# Antibody Fv variants against an actinomycete ribonuclease H family protein

The target is a ribonuclease H family protein from Actinomycetes, possibly one domain of it.

Target sequence: MIIVSTDGSCLRNPGGAIGWAWVNHHGPSASGGAGTGTNQIAELRAVLEAILAHPGSEPLLIESDSQYAIKCASEWISGWRRNGWRTSTGGAVRNVEIIKQIDRAINTRPGPVRFRWVRGHVGNYFNEQADT

Starting Fv, with heavy (HC) and light (LC) chains each numbered sequentially: VH: EVKLEESGGGLVQPGGSMKLSCVASGFDIGDQSINWVRQSPEKGLEWVAEILVDDDEDVTYYAESVKGRFTISSDKSKRSVYLQMNNLRAEDTGIYFCSLALHSMGYWGQGTLVTVSS VL: QAVVTQESALTTSPGETVTLTCRSSTGAVTEGQYANWVQEKPDHLFTGLIGGTDNRAPGVPARFSGSLIGDKAALTITGAQTDDEAIYFCALNIDGRRVFGGGTKLTVL

The two are predicted to dock like this:
Amino acid sequence: MIIVSTDGSCLRNPGGAIGWAWVNHHGPSASGGAGTGTNQIAELRAVLEAILAHPGSEPLLIESDSQYAIKCASEWISGWRRNGWRTSTGGAVRNVEIIKQIDRAINTRPGPVRFRWVRGHVGNYFNEQADT
Amino acid sequence: EVKLEESGGGLVQPGGSMKLSCVASGFDIGDQSINWVRQSPEKGLEWVAEILVDDDEDVTYYAESVKGRFTISSDKSKRSVYLQMNNLRAEDTGIYFCSLALHSMGYWGQGTLVTVSS
Amino acid sequence: QAVVTQESALTTSPGETVTLTCRSSTGAVTEGQYANWVQEKPDHLFTGLIGGTDNRAPGVPARFSGSLIGDKAALTITGAQTDDEAIYFCALNIDGRRVFGGGTKLTVL
Repeated sequence: MIIVSTDGSCLRNPGGAIGWAWVNHHGPSASGGAGTGTNQIAELRAVLEAILAHPGSEPLLIESDSQYAIKCASEWISGWRRNGWRTSTGGAVRNVEIIKQIDRAINTRPGPVRFRWVRGHVGNYFNEQADT
Repeated sequence: EVKLEESGGGLVQPGGSMKLSCVASGFDIGDQSINWVRQSPEKGLEWVAEILVDDDEDVTYYAESVKGRFTISSDKSKRSVYLQMNNLRAEDTGIYFCSLALHSMGYWGQGTLVTVSS
Repeated sequence: QAVVTQESALTTSPGETVTLTCRSSTGAVTEGQYANWVQEKPDHLFTGLIGGTDNRAPGVPARFSGSLIGDKAALTITGAQTDDEAIYFCALNIDGRRVFGGGTKLTVL
């Protein structure tokens, strides 16, 4: 099983520059910027980049301290897909463009993708490396 | 120490309104998912609503049985989540809990009783 | 509306292994339902045990384990103790909503 910690941040949220990072627990890591946006977009981008960087059939576990990113990519995404990418009240799903990219990345990956929320201070070692 | 405490329950007539509060201590509710769950003898545990409290915009979800009547909201400065209940019905009677949950429903409040009766 | 089904009651003895199950009316329970197990003790004292199928909450004893068995989620108590007498609820995420089962009353005699 491949375990990857993710993190995203936005300078002067909202509207500032966003950065994302992931750290594979067995050594590889990456980071980048992605223009301007929000903390939500930055966290989702980190998840997307982590999935895309770990292709293959081996189970992938994504860890994040962002409940937003975890729930978007896990618990909520199937309901949104089934409901035509609209919320339960009929409005448009926020950040839907990157959420659709995550959905496609998960569904085109040969192996399964699982998600785990980690408390910042409990999983701090790996998440702190992702912050840089 | 993580702690959740509900308040605001009581007796209300059908068609009435009530607002419940859930106060958190020992943690910041930012970027946390908080649920309202109710328990009744007839239906057992029933999920009511969820709020993900976020720096950008909160995300909310409702059970079909309460959609349009109940509104979940947050106040980060008071470490509080609220459930505004309108047009109450007898079937809304129960003990209402708030719960901190993502992949684990590890922390629950002690509940507040709501009785909808004429 | 999706229905989540659990055994109404089970009886075990101290030291025995007991397995509680959780079924969905919408199909097989997979990792995609993020099964949760919650314990209720007298006077409405709720404690989360397991989240995301098999992830034990902090401080929960190792004798509690979660899994998928066939098309159901399962909670296994290995070496049951008298203090494990409680009502156990499962909850499944079905189409973005959390659905609770009816609960299993576990008696330890």

All structures and binding changes here are predictions, not measurements.

## The heavy-chain loops at Gln67 and Trp117

The first variant combines HC Asp31→Thr, HC Gln32→Glu and HC Tyr107→Arg. HC Asp31 packs against target Ser66 and Gln67 and hydrogen-bonds to the backbone of Gln67 and Tyr68. HC Gln32 grazes target Gln67 and Trp117, and HC Tyr107 grazes Arg119. Upon these changes, the complex is predicted to form far less readily, and the starting design remains the running best. No reliable pose emerges. Threonine may be a poor substitute for a carboxylate that accepts backbone hydrogen bonds, and the new arginine may repel target Arg119.

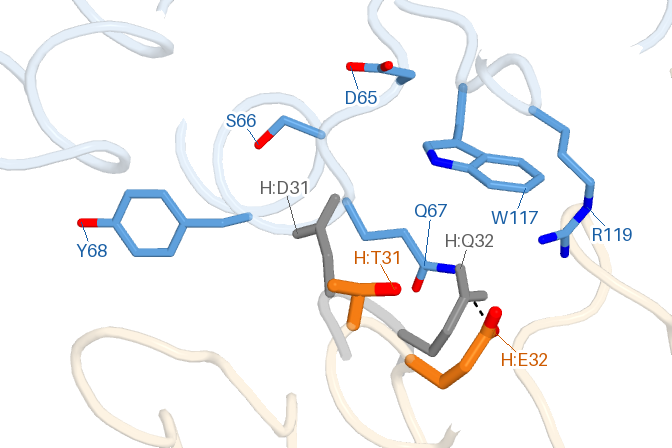
HC Asp31→Thr and HC Gln32→Glu near target Ser66, Gln67, Tyr68 and Trp117, with old side chains gray, new ones orange and target residues blue. Dashes in these pictures mark polar contacts in a single prediction; the text goes by what most predictions agree on, which may be fewer bonds.

Next come HC Asp56→Glu, HC Leu102→Arg and LC Gly96→Phe. HC Asp56 hydrogen-bonds to target Asn13 and the backbone of Asn39 and Gln40, and packs on Thr38 and Gln40. HC Leu102 rests on target Trp117, while LC Gly96 only brushes Glu75 and Gly79. This variant is predicted to engage the target more strongly than the running best, and all three changes carry forward.

LC Phe96 now lies against target Trp76, Gly79 and Trp80, HC Arg102 keeps the Trp117 contact, and LC Asn93 gains a hydrogen bond to Glu75. HC Glu56 retains only the Thr38 packing, and HC Ser33 and HC Glu57 lose contacts too. The new aromatic packing plausibly outweighs these losses, though its contribution is not isolated.

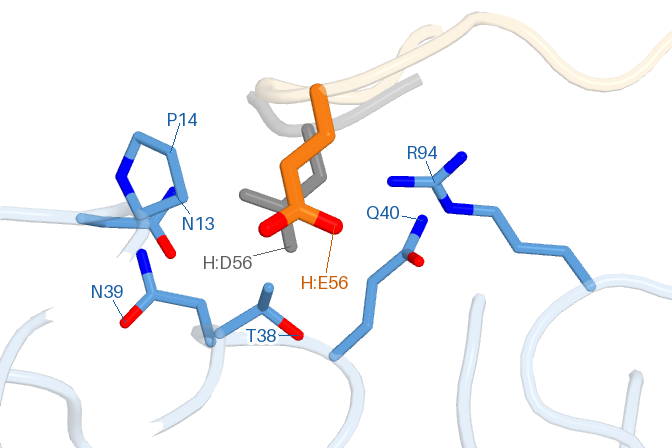
HC Asp56→Glu beside target Asn13, Thr38, Asn39 and Gln40.

## The light chain at Arg114 and Glu75

LC Glu31→Asp is paired with LC Tyr34→Lys. LC Glu31 packs on target Arg114 and forms a salt bridge with it. LC Tyr34 lies against target Ser74 and Glu75 and hydrogen-bonds to the Ser74 backbone. In the model, the pair renders the binder stickier toward the target and becomes the running best. LC Asp31 keeps both interactions with Arg114, LC Lys34 packs on Ser74 alone, and HC Leu52 gains contact with target Lys71. The shorter acid may hold its bridge with less flexibility, and lysine may suit the neighbourhood of Glu75, although no salt bridge appears there.

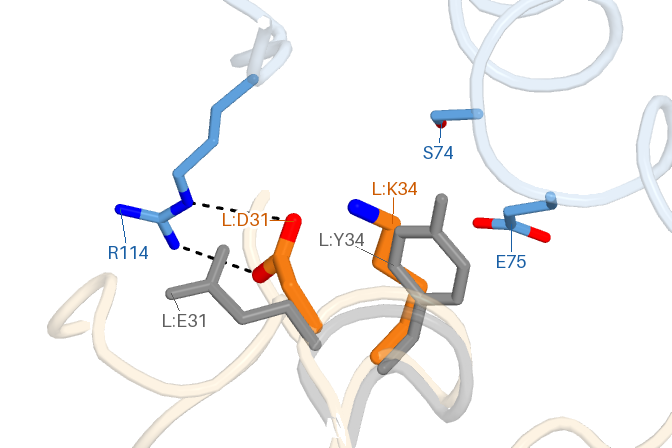
LC Tyr34→Lys and LC Glu31→Asp with target Ser74, Glu75 and Arg114.

The following variant makes HC Arg102→Gln and LC Asp31→Trp. HC Arg102 lies on target Trp117, close to the like charge of Arg119, and LC Asp31 bridges to Arg114. Predicted binding under these changes is impaired, so neither is kept. HC Gln102 leaves Trp117 and only skims Gln67, while LC Trp31 packs on Arg114 without pairing its charge. HC Leu52 also loses target Lys71. Relieving the repulsion near Arg119 apparently cannot repay the lost packing and salt bridge.

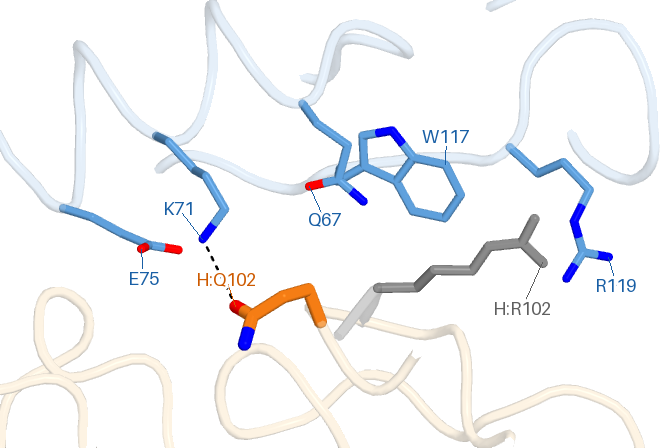
HC Arg102→Gln among target Gln67, Trp117 and Arg119.

LC Asn93→Asp and LC Phe96→Arg both alter CDR-L3. LC Asn93 hydrogen-bonds to target Glu75, and LC Phe96 covers Trp76, Gly79 and Trp80. As a variant of the running best, this is predicted to be a much weaker binder, and it is dropped. The model cannot place it with confidence. Aspartate likely replaces a hydrogen-bond donor with a charge that repels Glu75, while arginine brings a charge onto a largely nonpolar patch.

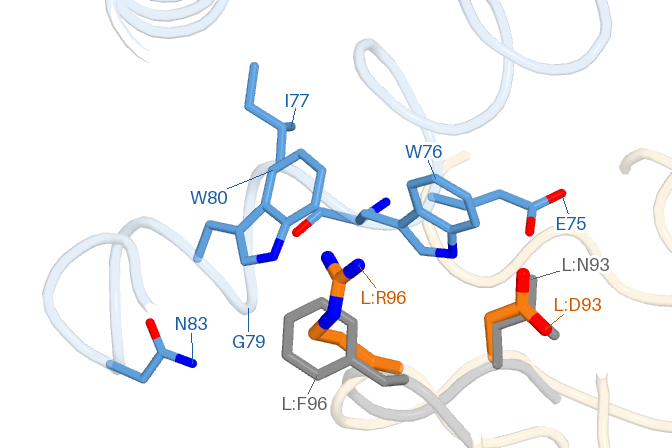
LC Phe96→Arg and LC Asn93→Asp, laid onto the earlier design's pose, near target Glu75, Trp76, Gly79 and Trp80.

## Around Lys71 and the Arg114 strand

HC Leu52→Trp comes with HC Arg102→Thr and LC Asn55→Tyr. HC Leu52 nestles among target Gln67, Tyr68, Lys71 and Trp76. HC Arg102 contacts target Trp117, and LC Asn55 just reaches Arg116. With these changes, the modelled complex forms much less readily, and the running best stands. There is no trustworthy pose to inspect, but tryptophan may overfill the leucine's site, and threonine may be too short to reach Trp117.

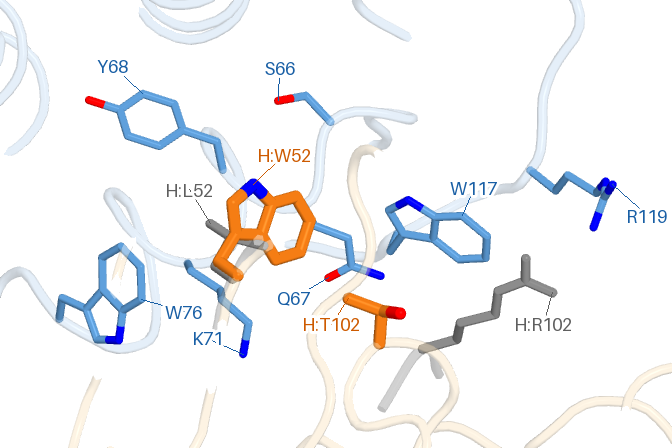
HC Leu52→Trp and HC Arg102→Thr, laid onto the earlier design's pose, with target Tyr68, Lys71, Trp76 and Trp117.

LC Asp31→Arg and LC Thr53→Val both face target Arg114, which the aspartate bridges and the threonine lightly touches. This variant is expected to engage the target far less strongly than the running best and is set aside. Its placement is uncertain. The likeliest cause is the charge reversal, which turns attraction to Arg114 into repulsion.

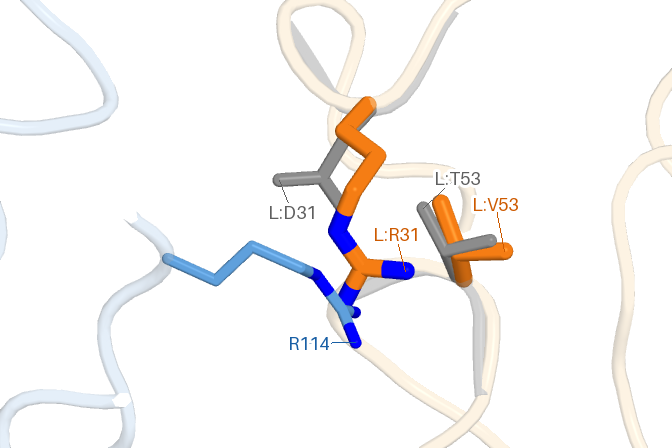
LC Asp31→Arg and LC Thr53→Val, laid onto the earlier design's pose, beside target Arg114.

Another variant joins HC Glu50→Ser, HC Arg102→Phe and LC Asp95→Thr. HC Glu50 forms a salt bridge with target Lys71, though it also sits near Glu75. HC Arg102 packs on target Trp117, and LC Asp95 pairs with Arg82. Together the changes render the binder far less sticky in the prediction, and none is retained.

HC Ser50 has no lasting contact, and LC Thr95 offers Arg82 only a hydrogen bond. HC Phe102 packs on Trp117 and Arg119 and hydrogen-bonds through its backbone to Gln67, but HC Asp31 loses much of its hold on target Ser66 through Tyr68. That loss and the missing salt bridges probably outweigh the ring's packing.

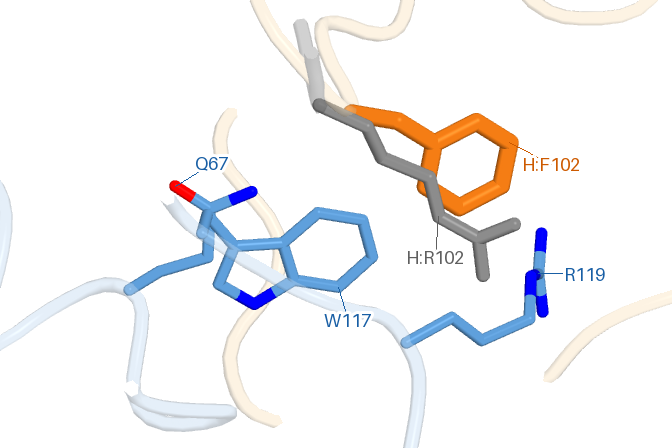
HC Arg102→Phe with target Gln67, Trp117 and Arg119.

HC Asp31→Glu, HC Ala101→Ile and LC Phe96→Leu are tried together. HC Asp31 grips target Ser66 through Tyr68, HC Ala101 grazes Gln67, and LC Phe96 covers the Trp76 and Trp80 patch. Computed binding is severely impaired, leaving the running best unchanged. LC Leu96 touches the same residues as phenylalanine did. HC Glu31, however, merely brushes Gln67, HC Ile101 skims Gln67 and Lys71, and HC Leu52 loses Lys71. The vanished backbone hydrogen bonds suggest that HC position 31 needs aspartate's length as well as its charge.

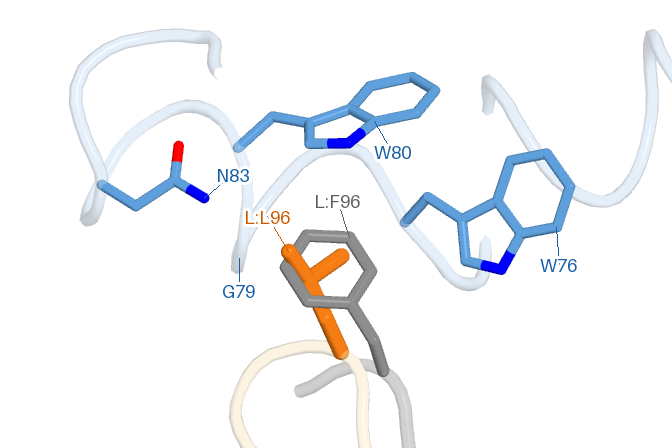
LC Phe96→Leu against target Trp76, Gly79 and Trp80.

## CDR-H2 at Thr38 and Gln40

HC Ser33→Met, HC Glu56→Met and LC Asn55→Trp replace residues that make only glancing contact in the running best. HC Ser33 is near target Lys71, HC Glu56 near Asn13 and Pro14, and LC Asn55 near Arg116. The result is predicted to be a far weaker binder and is discarded. It yields no dependable pose, and such faint contacts do not explain the loss. Bulky nonpolar groups may fit poorly in these polar surroundings.

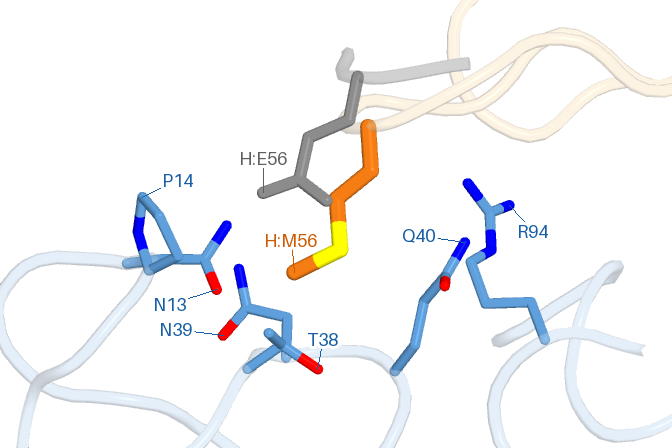
HC Glu56→Met, laid onto the earlier design's pose, near target Asn13, Pro14, Thr38 and Gln40.

The next changes are HC Ile29→Leu, HC Gly30→Asn and HC Asp54→Ser. The first two positions make no persistent target contact, while HC Asp54 hydrogen-bonds to target Gln40. Upon these changes, the complex is predicted to form more readily, and this variant becomes the running best. HC Ser54 keeps the Gln40 bond, and HC Glu56 gains one to Thr38. Serine may ease charge crowding in the very acidic CDR-H2. HC Leu29 and HC Asn30 stay off the target but could help by shaping CDR-H1.

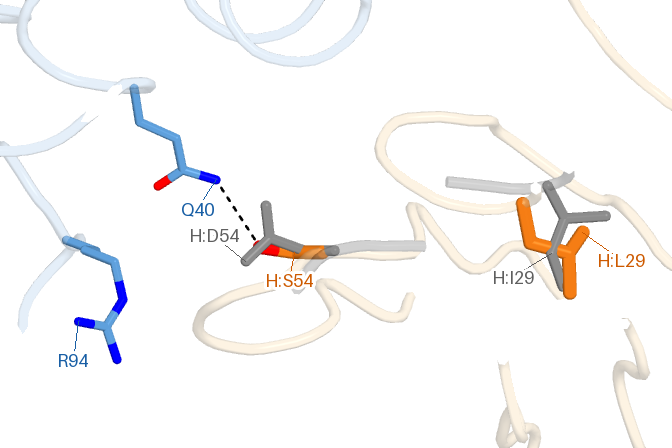
HC Asp54→Ser and HC Ile29→Leu, with target Gln40 and Arg94.

HC Leu52→Phe accompanies HC Glu57→Ala and HC His103→Arg. HC Leu52 packs on target Tyr68, Lys71 and Trp76, HC Glu57 bridges to Arg94, and HC His103 rests on Trp117. The modelled variant engages the target less strongly than the running best and is not kept.

HC Phe52 adds contact with Gln67, and HC Ser33 gains a hydrogen bond to Lys71, but HC Ala57 gives up the salt bridge and LC Asn93 loses its Glu75 bond. HC Arg103 hydrogen-bonds to the Trp117 backbone and packs against the like-charged Arg116. Poorer electrostatics may cancel the added contacts.

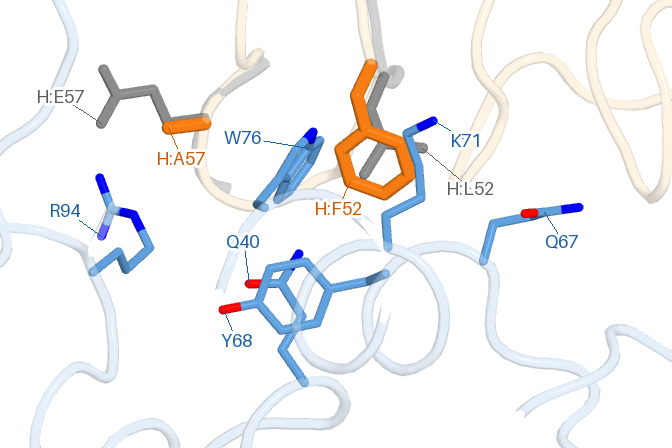
HC Leu52→Phe and HC Glu57→Ala with target Tyr68, Lys71, Trp76 and Arg94.

## Gln40 and the tryptophan surfaces

HC Ser54→Thr, HC His103→Asn and LC Phe96→Pro alter the residues that contact target Gln40, Trp117 and the Trp76 and Trp80 patch, respectively. They render the binder much less sticky in the model and are left behind. No convincing pose results. Aromatic rings are removed from both tryptophan surfaces, and proline may also distort CDR-L3, so the modest threonine change need not be responsible.

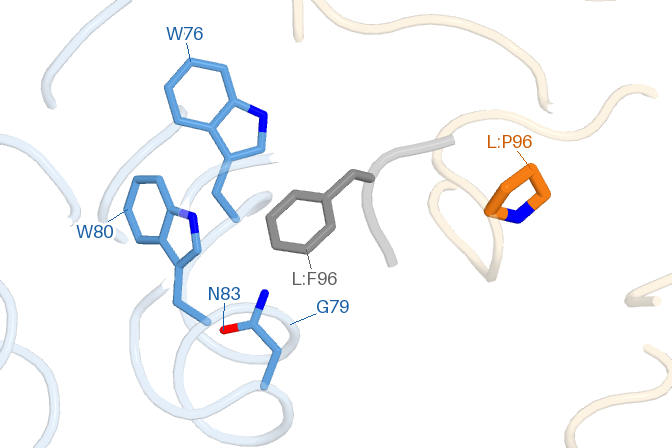
LC Phe96→Pro, laid onto the earlier design's pose, by target Trp76, Gly79 and Trp80.

HC Ser54→Phe is combined with LC Asp31→Asn and LC Thr53→Ala. HC Ser54 hydrogen-bonds to target Gln40, while LC Asp31 bridges to Arg114 and LC Thr53 grazes it. Predicted binding is sharply impaired, and the running best holds. The pose is unresolved, but phenylalanine cannot supply serine's hydrogen bond, and asparagine keeps aspartate's shape without its charge. Every variant that removes this LC acid fares worse, which suggests the charge matters.

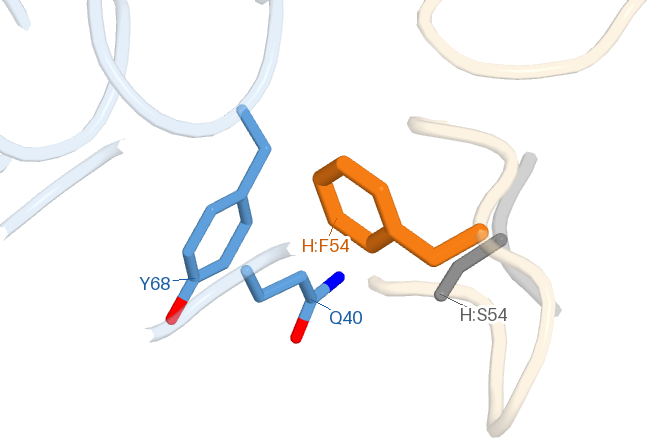
HC Ser54→Phe, laid onto the earlier design's pose, near target Gln40 and Tyr68.

HC Leu52→Ile is paired with LC Asn93→Asp. HC Leu52 sits against target Tyr68, Lys71 and Trp76, and LC Asn93 hydrogen-bonds to Glu75. This variant of the running best is computed to be a much weaker binder and is not adopted. The model settles on no clear pose. Both variants carrying LC Asp93 fare this way, consistent with repulsion from Glu75, though isoleucine's branching near the backbone may also fit poorly.

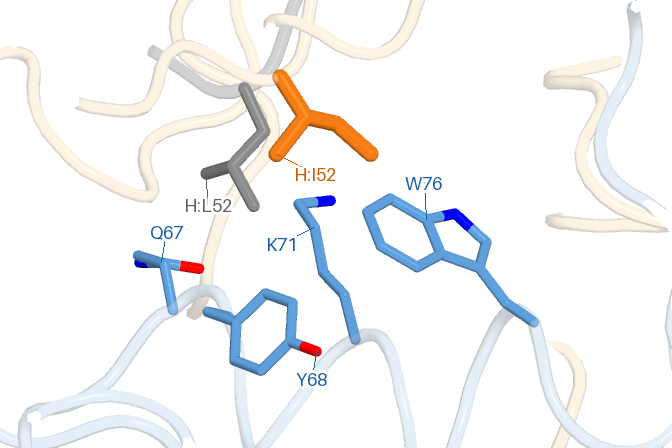
HC Leu52→Ile, laid onto the earlier design's pose, among target Gln67, Tyr68, Lys71 and Trp76.

## The overall best design

The best design carries HC Ile29→Leu, Gly30→Asn, Asp54→Ser, Asp56→Glu and Leu102→Arg, with LC Glu31→Asp, Tyr34→Lys and Gly96→Phe. It is predicted to bind far better than the start, with a confidently modelled interface.

Final sequence: VH: EVKLEESGGGLVQPGGSMKLSCVASGFDLNDQSINWVRQSPEKGLEWVAEILVSDEEDVTYYAESVKGRFTISSDKSKRSVYLQMNNLRAEDTGIYFCSLARHSMGYWGQGTLVTVSS VL: QAVVTQESALTTSPGETVTLTCRSSTGAVTDGQKANWVQEKPDHLFTGLIGGTDNRAPGVPARFSGSLIGDKAALTITGAQTDDEAIYFCALNIDFRRVFGGGTKLTVL

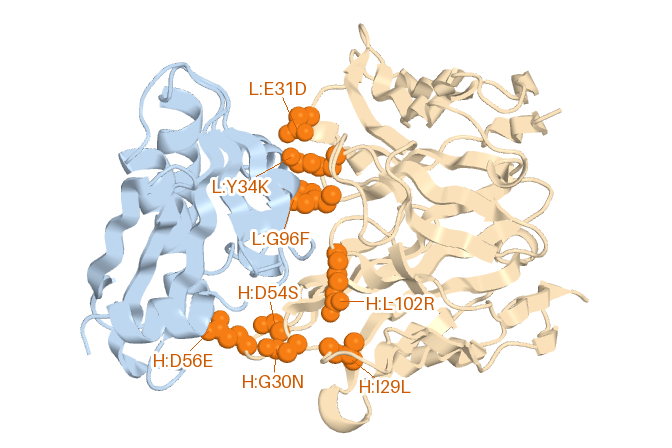
The final complex, with the target pale blue, the binder pale orange and side chains that differ from the start as orange spheres.

## What the target wants

Because every variant combines changes, individual preferences are inferences. The predictions favor close packing on the target's tryptophans: LC Phe96 on Trp76 and Trp80, HC Leu52, Val59 and Tyr61 on Trp76, and HC Arg102 and His103 on Trp117.

They also favor acids facing the target's basic residues: LC Asp31 and Asp54 at Arg114, HC Glu50 at Lys71, HC Glu57 at Arg94, and LC Asp95 at Arg82. Target Glu75 is best met by a donor and a positive charge, as LC Asn93 and Arg98 provide. HC Asp31 suits the target backbone at Gln67 and Tyr68, and a small polar HC Ser54 suits Gln40.

The predictions disfavor giving up those salt bridges, placing an acid at LC position 93, replacing HC Asp31, HC Leu52 or LC Phe96 even with similar residues, and adding bulky rings at LC position 55.